# Mutating a minibinder against cytokinin riboside 5'-monophosphate phosphoribohydrolase

Target sequence: MVFQMTKTVCIFCSTFNPENRFLDEVSHLSELFSEKKIDMVYGGGDKGLMGHAARSMIDKGVKVTGIVPKFLMKYIDRNIGFHKLIETTDMHERKMAMYSLSDIFLVLPGGIGTLDEMTEVLTWNQLGIHSKKVIIGNFEEFWTPYIDLLIHLNKYKFLSDLSRINYSVASNASDILRLIEAPDH

Starting binder sequence: QLPGYARFDAAGTIFYVPEDWARPTEKEIAFIRFLFDRALRENGNDPEIARDKAETLAEVDAHNRANQ

The target was a cytokinin riboside 5'-monophosphate phosphoribohydrolase from Alphaproteobacteria, and the binder was a 68-residue miniprotein. All structures here were predicted, and every outcome came from scoring their interfaces, with nothing measured.

The site on the target comprised a strand from Lys84 to Thr88, the loop leading into it, and a helix bearing Glu93, Met96, Ala97, Ser100 and Leu101. In the starting model, the binder's second strand paired with the target strand, backbone to backbone, while its first helix lay against the target helix.

Each variant was made from the parent sequence, meaning the best design up to that point. Mutations always refer to the binder.

## p.Phe15Val and p.Pro18Leu

Both mutations fell in the binder's second strand, where Phe15 rested on target Ile86 and Pro18 on target His83 and Lys84.

The variant ranked far lower than the starting design and could not be placed reliably on the target. Valine may have been too short to cover target Ile86, though the change at position 18 could also have contributed.

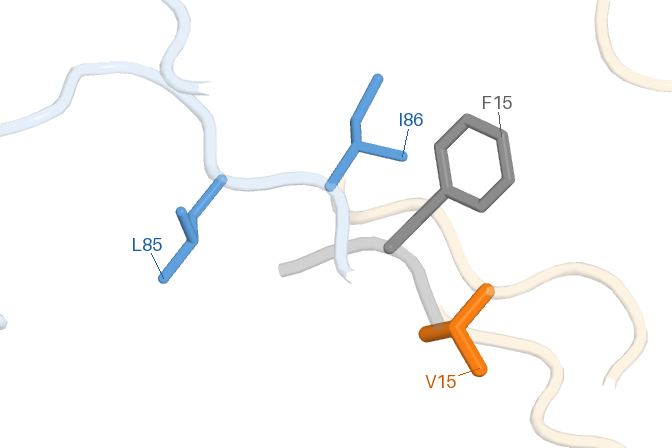
The p.Phe15Val mutation overlaid on the parent pose, with the old side chain in gray, the new one in orange, and target Leu85 and Ile86 in blue. Here and below, any dashes link polar atoms that lie close in one sampled model; the discussion ignores those that don't recur across predictions.

## p.Tyr5Phe and p.Pro18Ile

Tyr5, in the binder's first strand, lay against target Phe82 and hydrogen-bonded to its backbone. Binder Pro18 touched target His83 and Lys84.

Predicted binding was greatly reduced, and the model settled on no convincing arrangement. Phenylalanine lacks tyrosine's hydroxyl, so a lost hydrogen bond was one plausible cause, inseparable here from the new isoleucine.

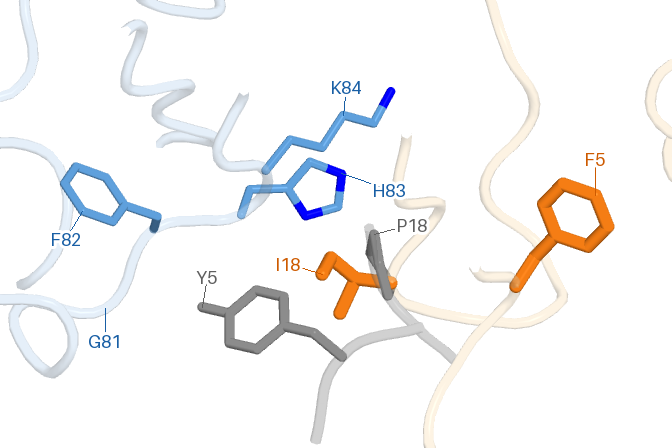
The p.Pro18Ile and p.Tyr5Phe mutations on the parent pose, beside target Gly81, Phe82, His83 and Lys84.

## p.Tyr16Arg and p.Lys27Asp

Binder Tyr16 leaned on target Leu85 and paired with its backbone. Lys27, in the binder's first helix, touched target Leu101 and formed a salt bridge with target Asp103.

This variant underperformed badly in silico, leaving its contacts uncertain. Aspartate would put a negative charge near target Asp103, possibly turning attraction into repulsion.

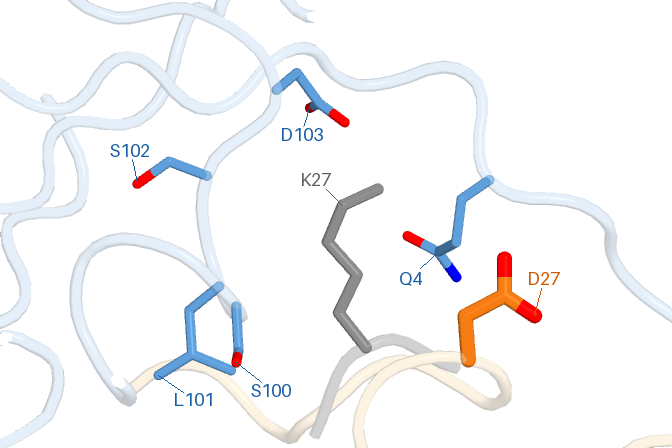
The p.Lys27Asp mutation superimposed on the parent pose, near target Leu101, Ser102 and Asp103.

## p.Leu2Ile and p.Ile14Leu

Leu2, in the binder's opening loop, contacted target Arg78. Binder Ile14 lay against target Glu87, with a hydrogen bond joining their backbones.

The pair ranked far worse, and no dependable binding position emerged. Isoleucine's branching suits strands better than leucine's, which may have mattered at position 14, but the contacts did not explain so large a drop.

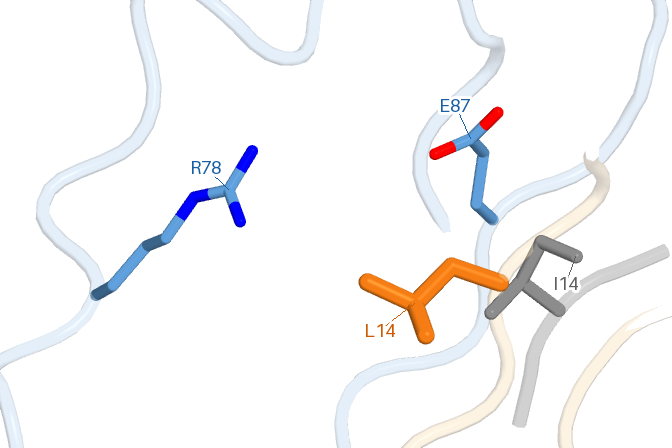
The p.Ile14Leu mutation with target Arg78 and Glu87.

## p.Tyr5Trp, p.Glu26Gln and p.Phe31Pro

Binder Tyr5 engaged target Phe82. In the binder's first helix, Glu26 had no consistent partner, while Phe31 covered target Met96, Ala97 and Ser100.

Predicted binding was sharply reduced, with no trustworthy model of the complex. Proline was the natural suspect, since it both removes the aromatic ring and interrupts a helix's backbone hydrogen bonding.

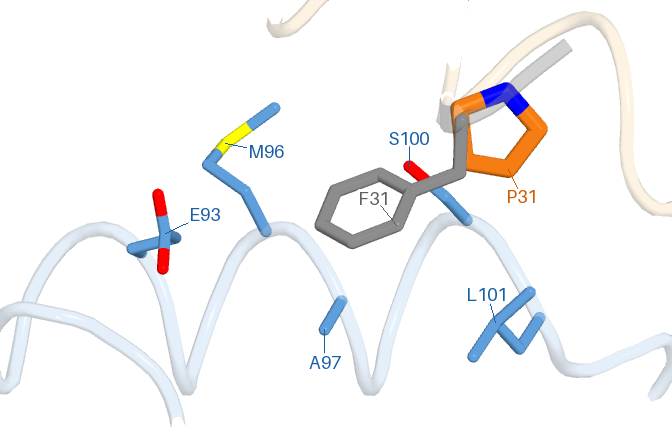
The p.Phe31Pro mutation laid onto the parent pose, facing target Met96, Ala97, Ser100 and Leu101.

## p.Thr13His and p.Glu26Tyr

Thr13, in the binder's second strand, touched target Thr88 and hydrogen-bonded to target Glu93. Binder Glu26 made no lasting contact.

The variant ranked much lower, and its placement was unresolved. A histidine ring may not have fitted where the compact threonine did, although the tyrosine could not be ruled out.

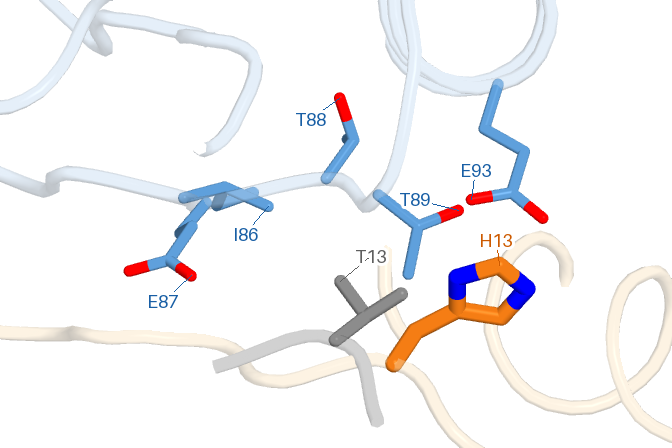
The p.Thr13His mutation among target Glu87, Thr88, Thr89 and Glu93.

## p.Leu2Arg, p.Arg23Leu and p.Pro24Phe

These mutations all lay in binder loops. Leu2 rested on target Arg78, whereas the binder's Arg23 and Pro24 had no regular partners.

The variant ranked higher and became the parent sequence. Binder Arg2 lay against target Asn79 and hydrogen-bonded to it. Binder Leu23 made a backbone hydrogen bond to target Lys84, which binder Phe24 only grazed.

Elsewhere, binder Tyr16 gained a hydrogen bond to target Glu87, binder Trp21 met target His83, and binder Pro18 lost touch with target Lys84. The loops may have settled more favorably against the target, but no single mutation could be credited.

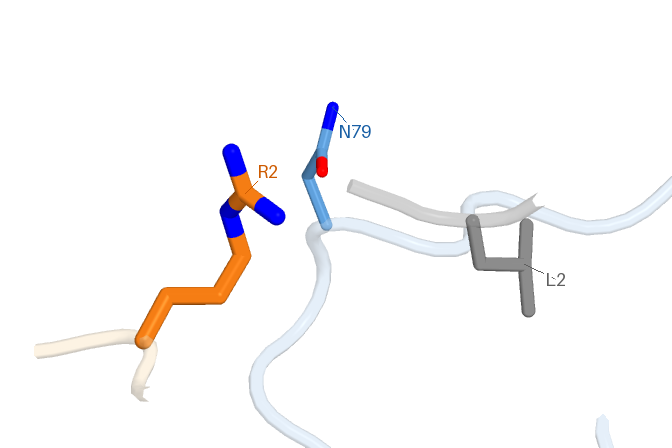
The p.Leu2Arg mutation beside target Asn79, with the earlier binder laid onto the variant's pose.

## p.Arg2Asn, p.Tyr16His and p.Phe34Pro

In the new parent sequence, Arg2 bonded to target Asn79, Tyr16 engaged target Leu85 and Glu87, and Phe34, in the first helix, sat on target Met96.

The combination ranked far worse. Binder His16 preserved the tyrosine's interactions, but Asn2 merely brushed target Arg78. Binder Pro34 lost contact with the target, and binder Phe31 slipped off target Ser100, suggesting that proline had distorted the helix. New contacts, including a backbone hydrogen bond from binder Gly12 to target Lys70, evidently did not compensate.

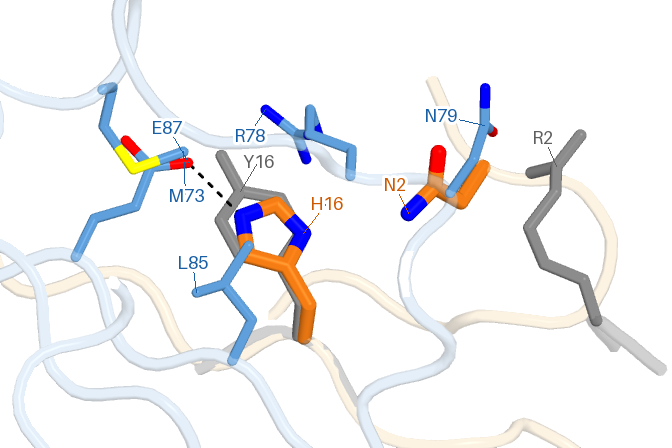
The p.Tyr16His and p.Arg2Asn mutations with target Met73, Arg78, Asn79, Leu85 and Glu87.

## p.Tyr16Glu and p.Phe24Asp

Acidic residues replaced binder Tyr16, which contacted target Leu85 and Glu87, and binder Phe24, which skimmed target Lys84.

Predicted binding was greatly reduced, even though Glu16 formed a salt bridge with target Arg78 and Asp24 formed one with target Lys84. Strand pairing at position 16 survived, but binder Leu23 lost its backbone hydrogen bond and binder Trp21 left target His83. Exposed salt bridges often yield little because water competes for the charges, and these may not have repaid a disturbed loop.

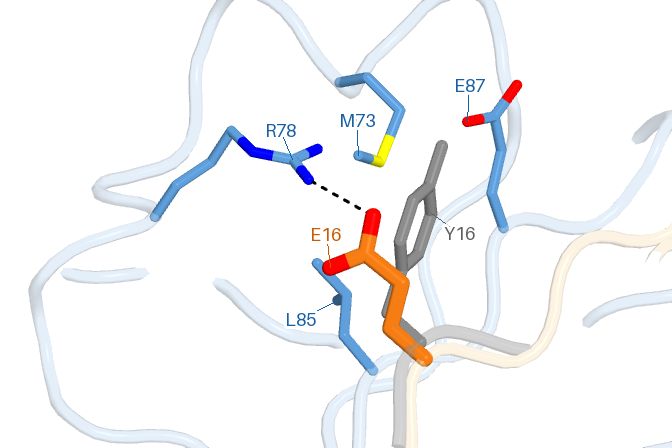
The p.Tyr16Glu mutation near target Met73, Arg78, Leu85 and Glu87.

## p.Val17Asn and p.Phe24Tyr

Val17, in the binder's second strand, pressed against target Lys84, which binder Phe24 hardly reached.

The variant underperformed by a wide margin in silico. Asn17 made only glancing contact with target His83 and Lys84, while binder Tyr24 stayed as peripheral as phenylalanine had been. Losing valine seemed the likelier cause, as it favors strands and suits the nonpolar stem of a lysine.

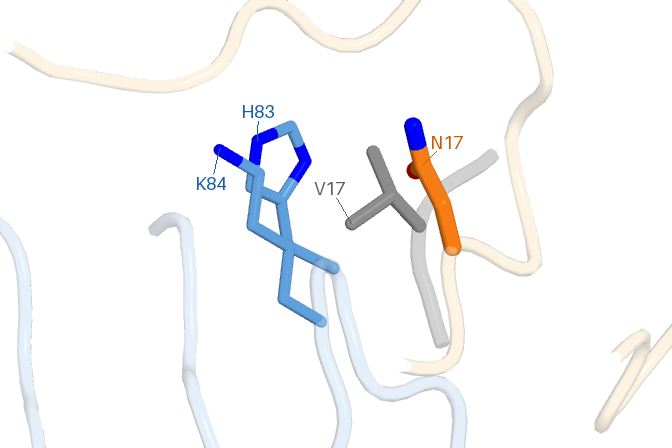
The p.Val17Asn mutation next to target His83 and Lys84.

## p.Arg2Met, p.Phe15Leu and p.Glu28Ala

Binder Arg2 bonded to target Asn79, and binder Phe15 covered target Ile86. Glu28, in the binder's first helix, touched target Leu101 and formed a salt bridge with target Lys84.

This set ranked much lower and gave no reliable docking. Methionine and alanine could not reproduce the polar interactions, and leucine offered less surface than phenylalanine, so several losses may have added up.

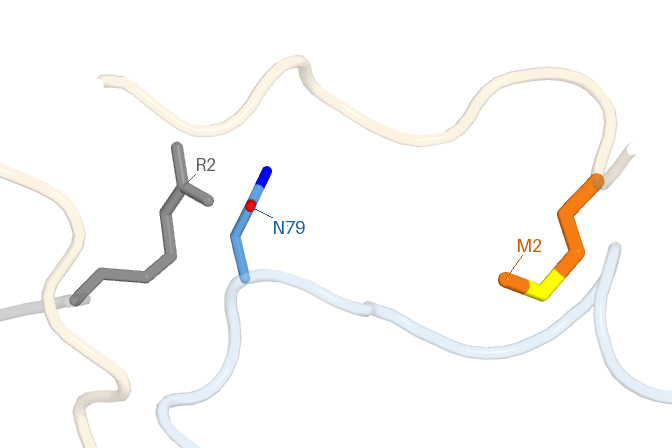
The p.Arg2Met mutation overlaid on the parent pose beside target Asn79.

## p.Phe15Ser and p.Phe31Ile

Binder Phe15 met the target strand at Ile86, and binder Phe31 met the target helix at Met96, Ala97 and Ser100.

Replacing both reduced predicted binding severely, and the binder's position became uncertain. The rings probably supplied hydrophobic coverage that a small polar serine and a shorter, branched isoleucine could not match.

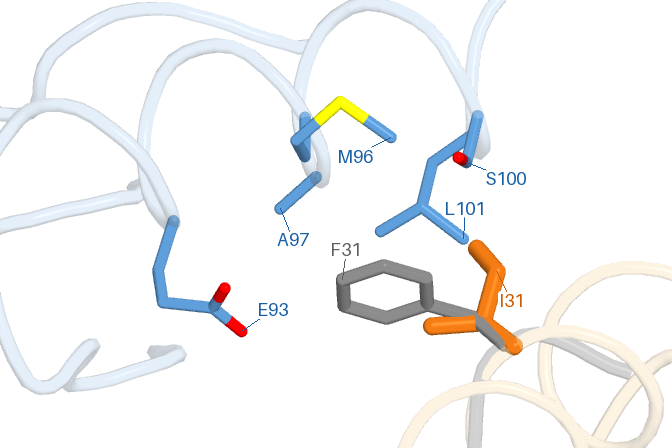
The p.Phe31Ile mutation on the parent pose, with target Met96, Ala97, Ser100 and Leu101.

## p.Trp21Ser and p.Ala54Glu

Trp21, in the loop after the binder's second strand, leaned on target His83. Ala54, in its second helix, had no stable contact with the target.

The variant outperformed the parent sequence in silico, and both mutations were carried forward. Neither Ser21 nor Glu54 engaged the target consistently, so the contacts did not explain the gain. The tryptophan's contact was apparently dispensable.

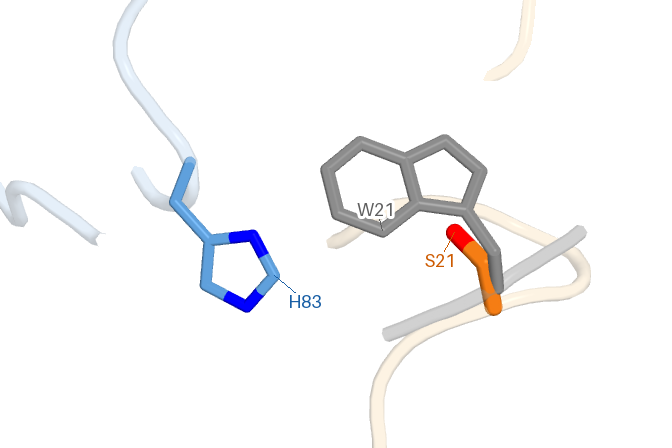
The p.Trp21Ser mutation with target His83.

## p.Pro18Met and p.Glu59Arg

Binder Pro18 now rested only on target His83. Glu59, in the binder's second helix, had no persistent partner on the target.

Predicted binding was improved, making this the parent sequence. Met18 kept the contact with target His83 and added a hydrogen bond between their backbones. Binder Ala22 settled against target His83 and Lys84, while binder Arg59 remained uninvolved.

Proline lacks a backbone NH, so replacing it plausibly extended the strand pairing. Leucine and isoleucine also have that NH, yet their variants had ranked far lower. Their accompanying mutations, side-chain shapes or earlier parent sequence may have made the difference.

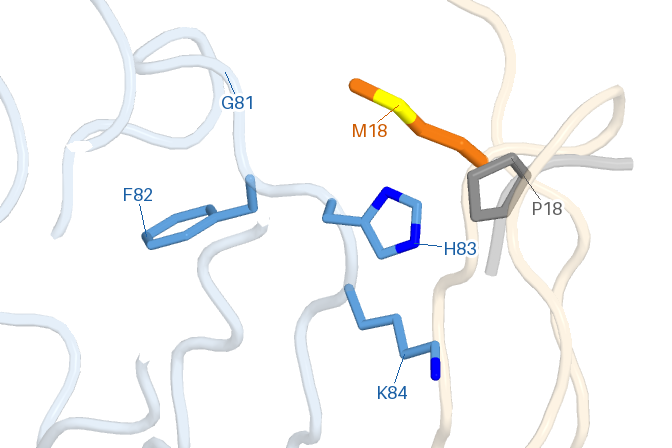
The p.Pro18Met mutation alongside target Gly81, Phe82, His83 and Lys84.

## p.Met18Ala, p.Phe31Val and p.Arg38Gln

Binder Met18 lay on target His83, and binder Phe31 spanned target Met96, Ala97, Ser100 and Leu101. Farther along the binder's first helix, Arg38 formed a salt bridge with target Glu93.

The variant ranked far lower. Ala18 retained the backbone bond but lost the packing, Val31 reached only target Met96 and Leu101, and binder Gln38 held no contact. Although binder Tyr16 picked up a hydrogen bond to target Glu87, thinner packing and the missing salt bridge probably outweighed it.

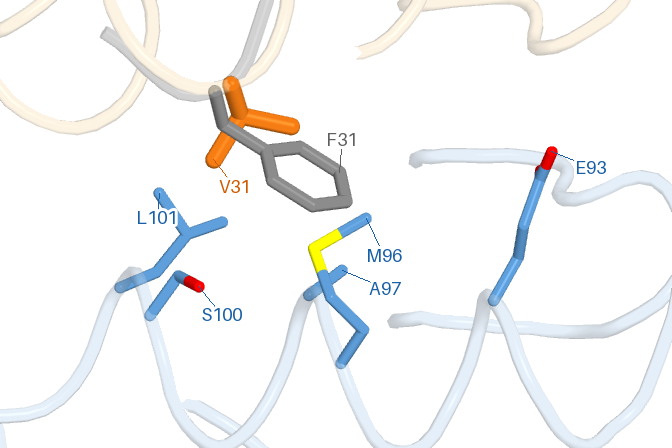
The p.Phe31Val mutation opposite target Glu93, Met96, Ala97, Ser100 and Leu101.

## p.Ala22Leu and p.Phe34Glu

The binder's loop residue Ala22 nestled against target His83 and Lys84, and its helical Phe34 touched target Met96.

Predicted binding was strongly reduced. Leu22 kept alanine's partners and also reached target Lys63, but binder Glu34 no longer held target Met96. A carboxylate is a poor match for methionine's nonpolar side chain, which may explain the drop, though the bulkier leucine could have shared the blame.

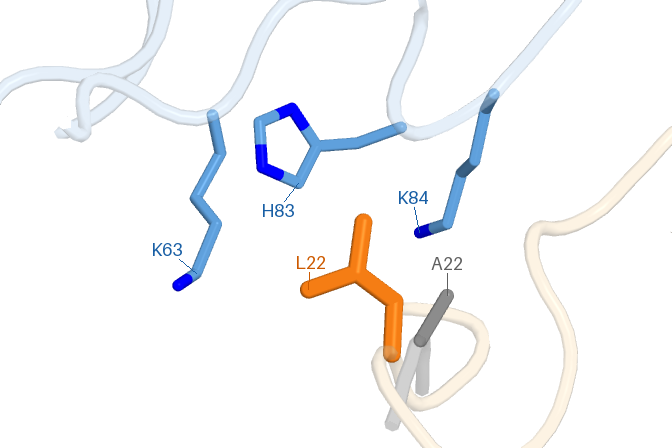
The p.Ala22Leu mutation with target Lys63, His83 and Lys84.

## p.Ser21Ala and p.Arg38Pro

In the parent sequence, Ser21 made faint contact with target His83, and Arg38 paired its charge with target Glu93.

The variant ranked much worse, and the complex could not be modelled with confidence. Proline cannot form that salt bridge and tends to break helices, making it a likelier cause than the small loop change.

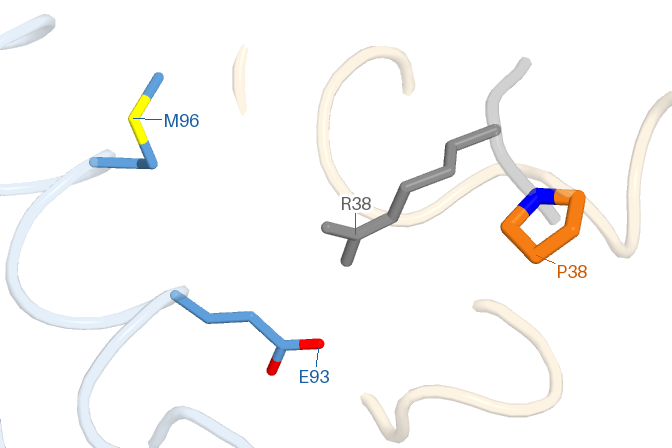
The p.Arg38Pro mutation near target Glu93 and Met96.

## p.Ala22Leu and p.Phe31Trp

Larger residues replaced binder Ala22, beside target His83 and Lys84, and binder Phe31, on the target helix.

In silico, the variant greatly underperformed the parent sequence. Leu22 again reached target Lys63, and binder Trp31 kept all of phenylalanine's partners, but binder Leu35 lost its contact with target Glu93. The larger ring may have nudged the helices apart. However, both variants containing Leu22 fared poorly, so crowding in the loop was also possible.

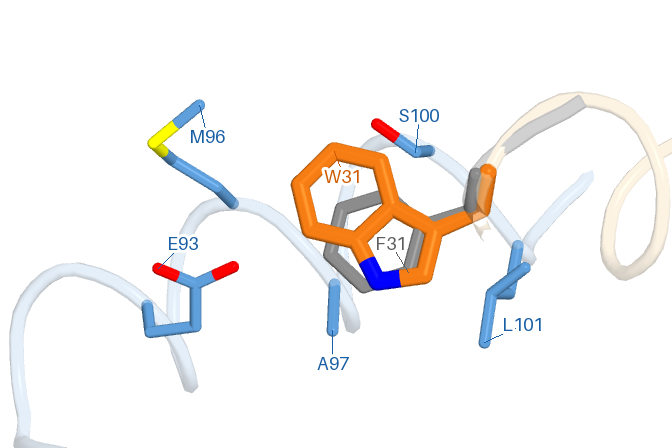
The p.Phe31Trp mutation against target Glu93, Met96, Ala97, Ser100 and Leu101.

## The resulting design and what the target wants

The best design was the variant that introduced p.Pro18Met and p.Glu59Arg, having inherited p.Leu2Arg, p.Arg23Leu, p.Pro24Phe, p.Trp21Ser and p.Ala54Glu. It ranked far higher than the starting design, and its interface was predicted with confidence.

Final binder sequence: QRPGYARFDAAGTIFYVMEDSALFTEKEIAFIRFLFDRALRENGNDPEIARDKEETLARVDAHNRANQ

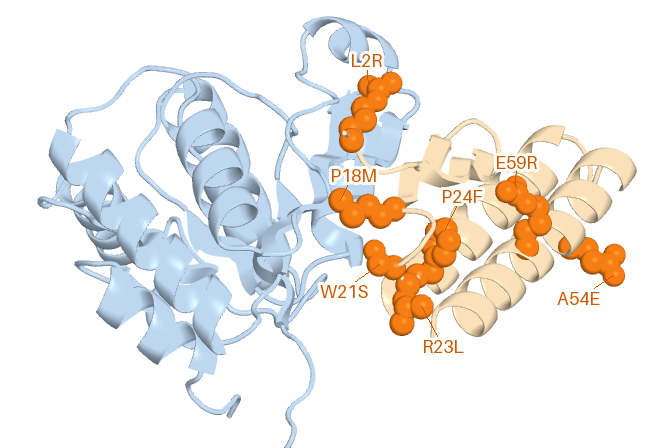
The whole final complex, with the target in pale blue, the binder in pale orange, and side chains that differ from the start as orange spheres.

Because mutations always came in groups, preferences at individual positions remain inferences. The predictions favored a binder strand whose positions 14, 16 and 18 paired with the backbones of target Glu87, Leu85 and His83. At position 18, methionine provided both a backbone NH and packing. The favored strand also carried a small hydroxyl-bearing Thr13 for target Glu93, an aromatic Phe15 for target Ile86, Tyr16 over target Leu85, and a nonpolar Val17 for target Lys84.

On the binder's first helix, the predictions favored phenylalanines at 31 and 34 over the patch around target Met96, with binder Leu35 alongside. Complementary charges bordered that patch: binder Lys27 for target Asp103, binder Glu28 for target Lys84, and binder Arg38 for target Glu93. At the edges, binder Tyr5 bonded to the backbone of target Phe82, and the binder loop brought a small Ala22 and the Leu23 backbone against target Lys84. Binder Arg2 was retained but no longer made a steady contact.

The predictions argued against prolines in the contacting helix, removing or reversing its paired charges, shrinking Phe15, making Phe31 smaller or larger, and trading nonpolar packing for polar side chains, even where new salt bridges formed.